User: What is the target, and where does the binder sit?

Advisor: It is a Lactobacillaceae protein containing a ribosomal protein eL8/eL30/eS12/Gadd45 domain. The binder, a nanobody, covers a strand, neighbouring helices and loops, and the C-terminal tail. All structures and binding effects here are computed predictions, not laboratory measurements.

User: The target sequence is: MNDNDRFSNLLGLARRAGKLISGEQQVLQSIRSQKAKLIVISTDLGAATRKKISDKCTTYQVPLLAFMNREMLSQAIGQSRSAVAIEDQGFAKALLKLNIEEGA

The starting nanobody, numbered sequentially rather than by an antibody scheme, is: EVQLVESGGGLVQAGGSLGLSCSASGLVFIVYAFGWYRQAPGKQREFVARITRNGKIKYADTVKGRFTISRDNAKNTVYLQMNSLKPEDTAVYYCSSYQPGLPEYWGQGTLVTVSS

Co-folded model of the target and the binder:
């Protein structure tokens, strides 16, 4: 199992554990309230929403990863979404350690 | 506001060494990959070295064995140690940050001149 698969599996686990928040407004609120420990957005998230979320992550110093297209992210969490917040430090640290697909 | 600031450039004799630094501010450093690029007068900007957020490294063939890229996540700094310098290494060196799906950020560059 490669790290891309492990990343997807961990997202699913975080959702089942009640530690994953999804949707643009709820993600933005999670950042502002300091509950978010990691934000994951799809690589095909629209430019306006991507900028809004990334600016908030910069302001509040929340880690942000862009990974997977919308279809893959939605499959990983079982909901049709392009942005999620991880509200648990343990899950966030585990996700950040994975060496996911890096196009550089 | 994101800023990348290069330092350490200067004049050095062929065969010598020079260390460059890139200080990053305004971003969450640990989620970005960083790279060094260079541009000689009249030439296109070319890749020199890159380091991912997890520490995976790639070098251009022209600098392998002579240059070493590293990152210090505690200091929000990326380094390029340049050894065995040649006149052909003369260029403005740029630091960049990137993450797929997000904008790249670039520094203003630092000039390295290698005299024969």
């Amino acid at each position: 199992m490669n790290d891309n698969d492990r990343f997807s599996n961990l997202l699913g686990l975080a959702r089942r554990a009640g530690k994953l928040i999804s949707g643009e407004q709820q993600v933005l609120q999670s950042i502002r309230s300091q509950k978010a420990k990691l934000i994951v957005i799809s690589t095909d998230l629209g430019a306006a929403t991507r900028k809004k979320i990334s600016d908030k992550c910069t302001t509040y110093q929340v880690p942000l990863l862009a990974f997977m297209n919308r279809e893959m992210l939605s499959q990983a969490i079982g909901q049709s979404r392009s942005a999620v917040a991880i509200e648990d430090q343990g899950f966030a640290k585990a996700l950040l350690k994975l060496n996911i697909e890096e196009g550089a | 506001e994101v800023q990348l600031v290069e330092s350490g450039g200067g004049l050095v004799q062929a065969g010598g060494s020079l260390g460059l630094s890139c200080s990053a501010s305004g971003l969450v450093f640990i989620v970005y990959a960083f790279g060094w690029y260079r541009q000689a007068p009249g030439k296109q900007r070319e890749f020199v070295a890159r380091i991912t957020r997890n520490g995976k490294i790639k070098y251009a063939d022209t600098v392998k064995g002579r240059f070493t890229i590293s990152r210090d996540n505690a200091k929000n700094t990326v380094y390029l140690q340049m050894n065995s310098l040649k006149p052909e290494d003369t260029a403005v060196y740029y630091c960049s940050s990137y993450q797929p799906g997000l904008p790249e950020y670039w520094g203003q560059g630092t000039l390295v001149t290698v005299s024969s």

What do the replacements V31I and T52H do together?

Advisor: In the binder's CDR1, V31 rests against target P63 and L65, while T52 in CDR2 makes no lasting contact. This design is expected to be a much weaker binder than the start, and has no reliable placement. Extra bulk may crowd the interface, but either replacement could be responsible.

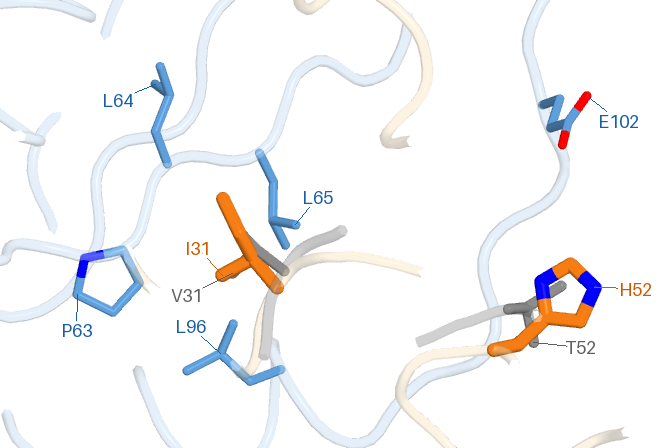
V31I and T52H near target P63 and L65, with old side chains gray, new ones orange and target residues blue. Each close-up shows one of several predicted models, with close polar atoms joined by dashes; a bond that most other predictions lack is treated as absent in the text.

User: What about L27F with Y98P?

Advisor: L27 in CDR1 grazes target Q61, and Y98 in CDR3 has no consistent contact. The pair ranks far worse, with no dependable binding mode. Contacts don't explain this, though proline might distort CDR3.

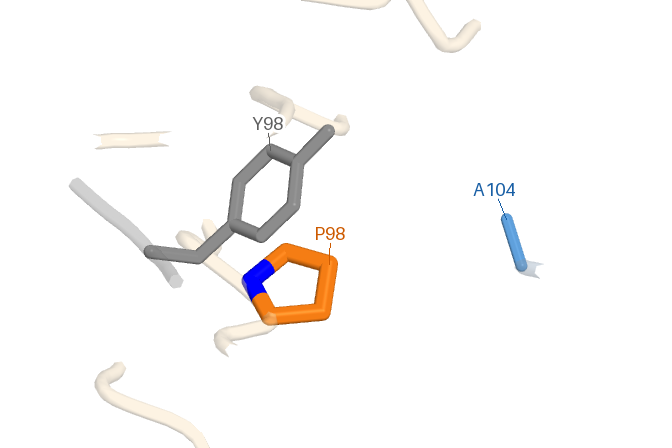
Y98P beside target A104.

User: And N54T with P100I?

Advisor: N54 in CDR2 lies against target N99, and P100 in CDR3 skims target A66, E102 and G103. The replacements are predicted to be tolerated, without a gain, so the start remains the best design so far. T54 keeps its contact, and I100 brushes target A66 and E101. Binder R53 gains a salt bridge to target E101, perhaps offsetting binder Q99's lost contacts with target L65 and A66.

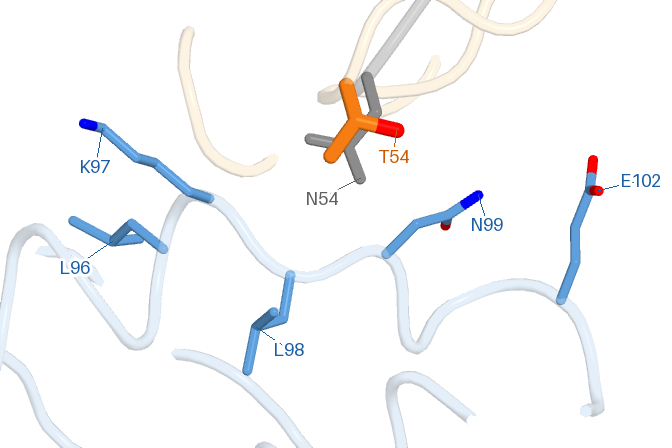
N54T beside target K97, L98 and N99.

User: How does P100R fare?

Advisor: It replaces the same lightly touching proline and is predicted to impair binding severely. The model cannot place this design confidently. Since isoleucine is accommodated, losing proline seems less of a problem than adding a long cation near target R50.

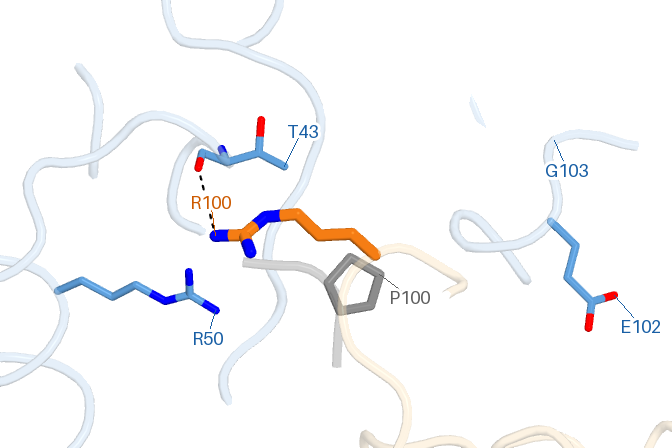
P100R among target T43, R50, E102 and G103.

User: What does L27V do?

Advisor: L27 only brushes target Q61, and the shorter residue ranks about the same, so it is not kept. Valine makes the same faint contact, suggesting a peripheral position.

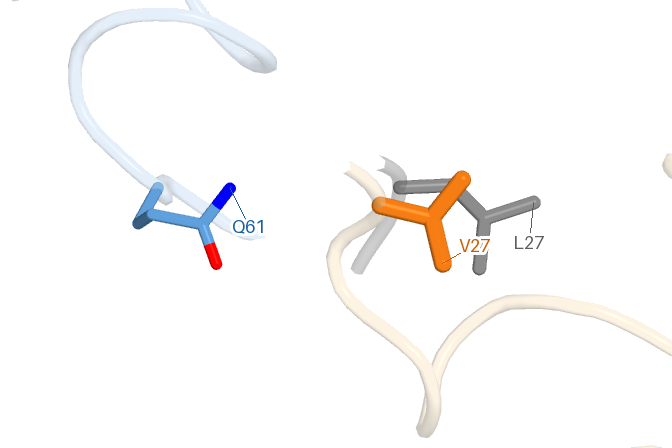
L27V beside target Q61.

User: What happens with R53N and G101E?

Advisor: R53 in CDR2 leans on target L65 and hydrogen-bonds to the backbone of target L96 and L98. In CDR3, G101's backbone hydrogen-bonds to target R50. This design is far less likely to bind, by the model, and finds no convincing position. Asparagine probably lacks arginine's reach, though the pairing leaves the cause open.

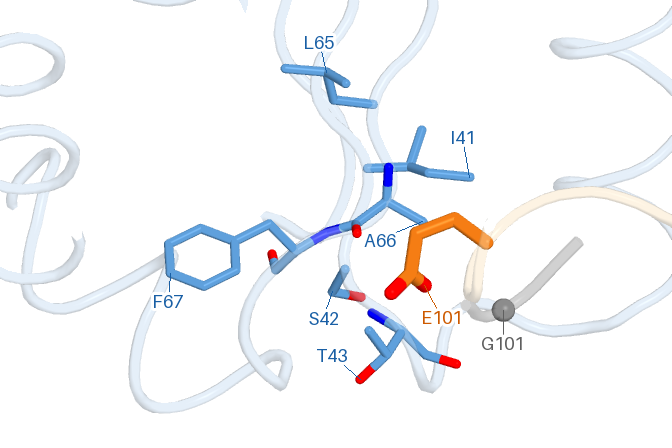
G101E laid onto the earlier design's pose, near target T43 and A66.

User: And R53L with L102F?

Advisor: R53 holds those same backbone groups, while L102 in CDR3 sits against target R50 and L64. The combination is predicted to be very damaging. F102 adds contacts with target I41 and S54, but L53 merely grazes target L65, and binder Q99 loses contact with target L65 and A66. The extra packing apparently cannot replace the missing hydrogen bonds.

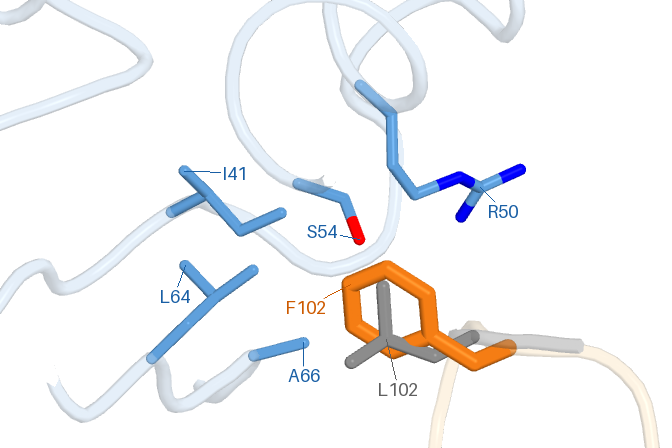
L102F among target I41, R50, S54 and L64.

User: What about V31L alone?

Advisor: V31 nestles against target P63 and L65. With leucine, the design ranks far worse and has no trustworthy placement. As isoleucine also appears in a poorly ranked design, the space probably suits nothing much larger than valine.

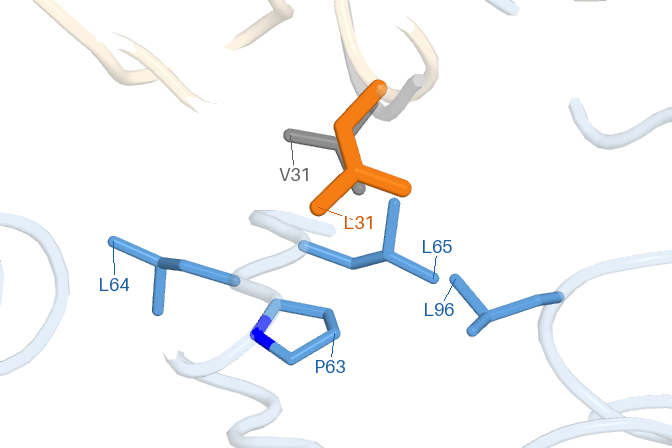
V31L beside target P63 and L65.

User: How do R53S and N54S fare?

Advisor: R53 bonds to the backbone of target L96 and L98, and N54 touches target N99. A much weaker binder is expected, and no clear binding mode emerges. Serine is probably too short to supply arginine's bonds, though neither replacement is isolated.

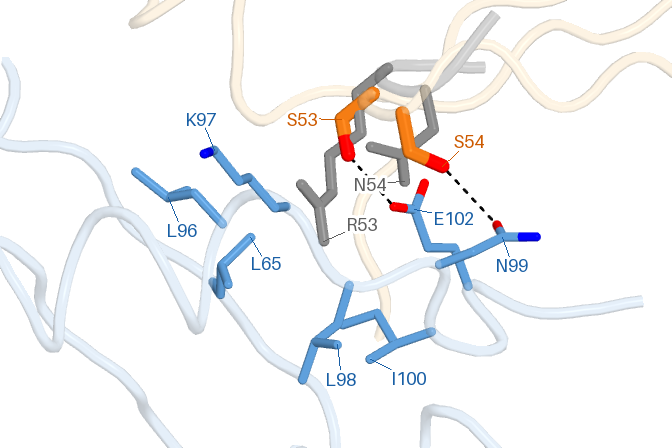
R53S and N54S near target L96, L98 and N99.

User: What do N54L and I57T do?

Advisor: N54 contacts target N99, while I57 in CDR2 has no stable contact. Together the replacements are predicted to improve binding, making this the best design so far. L54 spreads across target K97, L98 and N99, and T57 stays clear. Binder Q99 loses its contacts with target L65 and A66, and binder G101 its bond to target R50. Leucine's broader nonpolar surface may outweigh those losses, although T57 could contribute indirectly.

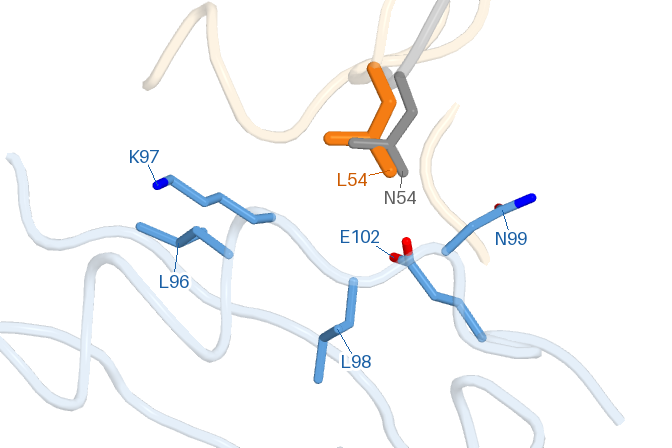
N54L beside target K97, L98 and N99.

User: Building on that, what about G26V and P100K?

Advisor: G26 in CDR1 skims target T58, and P100 now rests on target E102 and G103. The pair is predicted to impair binding greatly, leaving the placement uncertain. Lysine may share arginine's difficulty at 100, or valine may restrict a backbone that needs glycine.

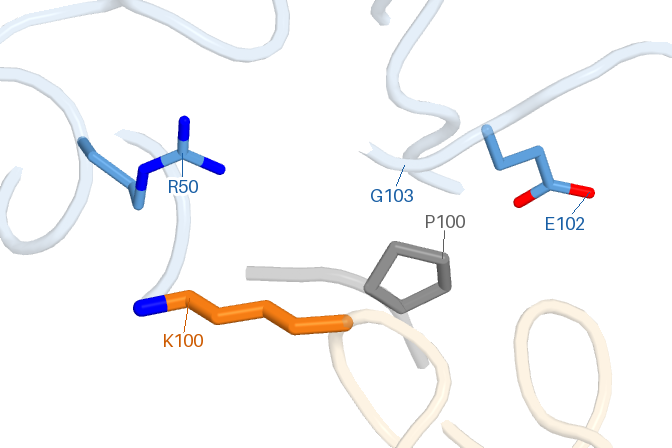
P100K laid onto the earlier design's pose, near target R50, E102 and G103.

User: And L54R with P100F?

Advisor: L54 covers target K97, L98 and N99, and P100 meets the tail at target E102 and G103. This design ranks far worse, without a credible binding mode. Phenylalanine may be too large, or arginine unwelcome beside target K97.

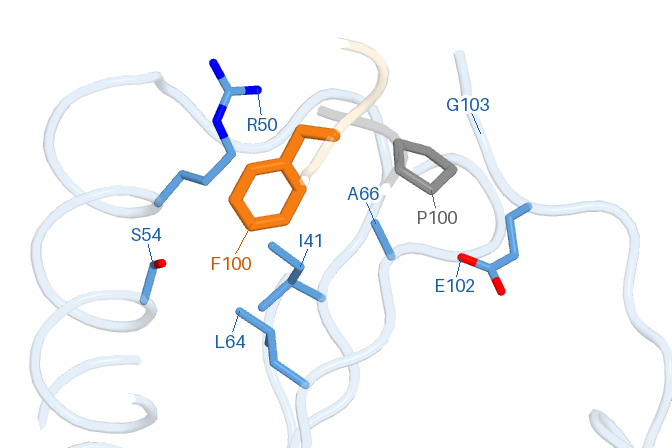
P100F near target R50, E102 and G103.

User: What happens with V31F and G101R?

Advisor: V31 contacts target P63 and L65, while G101 now only grazes target R50. By the model, binding becomes much less likely, and no placement is reliable. Crowding at 31 would fit the other variants there, and arginine at 101 might also repel target R50.

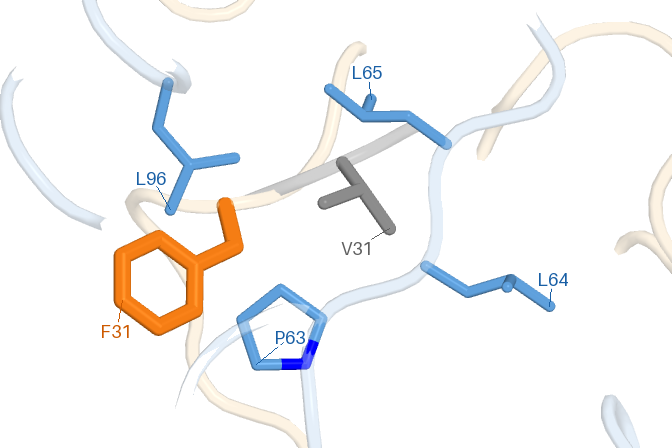
V31F beside target P63 and L65.

User: How about R53M with L54R?

Advisor: Besides its backbone bonds and contact with target L65, R53 now forms a salt bridge with target E102. L54 lies along target K97, L98 and N99. The replacements are predicted to be strongly damaging. M53 touches target L65 and N99, R54 bonds to target K97's backbone, and binder Q99 regains its lost contacts. However, methionine supplies none of arginine's polar bonds, and binder P100 leaves target E102. Every design lacking R53 ranks far worse, which suggests it is an anchor, although each carries another replacement.

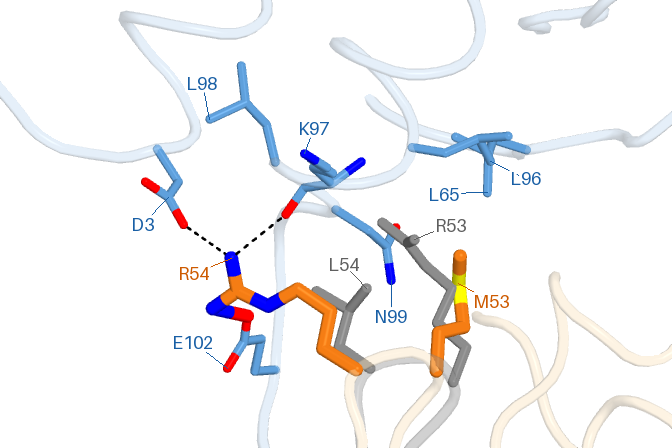
R53M and L54R near target L65, K97, N99 and E102.

User: What does G101E do alone?

Advisor: G101 makes only glancing contact with target R50. Glutamate is predicted to be advantageous, and this becomes the best design so far. Binder E101 lies against target T43 and A66, bonds through its own backbone to target R50, and hydrogen-bonds to target A104's backbone. It probably fills space that glycine leaves empty. The earlier poor result with G101E may therefore reflect R53N, though the starting point also differs.

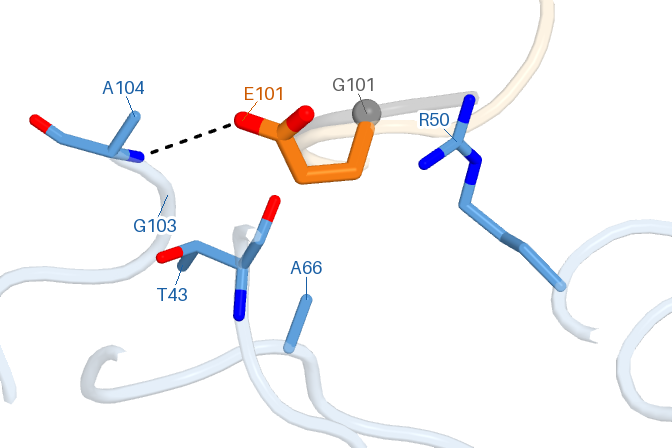
G101E among target T43, R50, A66 and A104.

User: From there, what about I30Y and Q99T?

Advisor: I30 in CDR1 brushes target P63 and L96, and Q99 in CDR3 hydrogen-bonds to target L64's backbone. The design is expected to bind far more weakly and cannot be placed with confidence. Threonine may fall short of the strand, or tyrosine may crowd it.

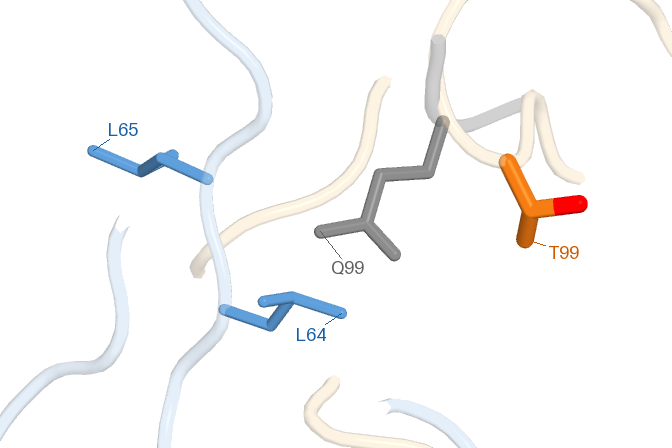
Q99T laid onto the earlier design's pose, beside target L64 and L65.

User: And K56R with Y98S?

Advisor: K56 in CDR2 lightly touches target N99, and Y98 has no persistent contact. This design ranks better and becomes the best design so far. R56 hydrogen-bonds to target N99, while S98 makes no steady contact. Arginine's extra reach and hydrogen-bond donors offer a plausible reason, but serine could also help by changing the loop.

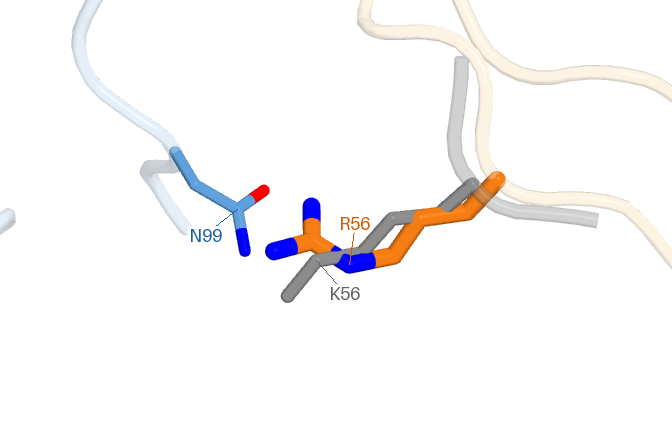
K56R beside target N99.

User: Which design is best overall?

Advisor: That one, carrying N54L, K56R, I57T, Y98S and G101E. It is expected to be a much stronger binder than the start, and its interface is confidently predicted.

Its sequence is: EVQLVESGGGLVQAGGSLGLSCSASGLVFIVYAFGWYRQAPGKQREFVARITRLGRTKYADTVKGRFTISRDNAKNTVYLQMNSLKPEDTAVYYCSSSQPELPEYWGQGTLVTVSS

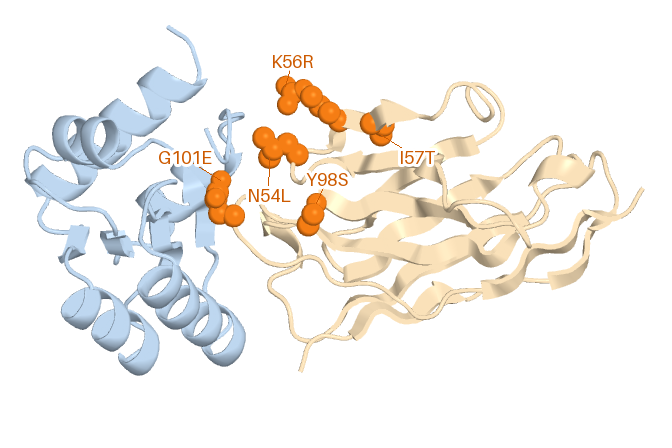
The final complex, with the target pale blue, the binder pale orange and side chains that differ from the start as orange spheres.

User: What does this target want from a binder?

Advisor: The predictions favor compact nonpolar residues around the target's strand: binder V28 against target Q61 to P63, V31 against target P63 and L65, and L102 against target R50, S54 and L64. Binder Q99 supplies a hydrogen bond to the strand's backbone.

Toward the target's C-terminus, they favor arginine at binder 53, reaching the backbone of target L96 and L98 and the charge of target E102. Leucine at 54 and arginine at 56 flank target N99. In CDR3, proline at 100 meets the tail, and glutamate at 101 fits by target R50 and A66.

The predictions argue against enlarging binder 31 or putting a long cation at 100. Less certainly, because the replacements are paired, they disfavor giving up R53 or Q99, an aromatic ring at 100, and arginine at 54 or 101.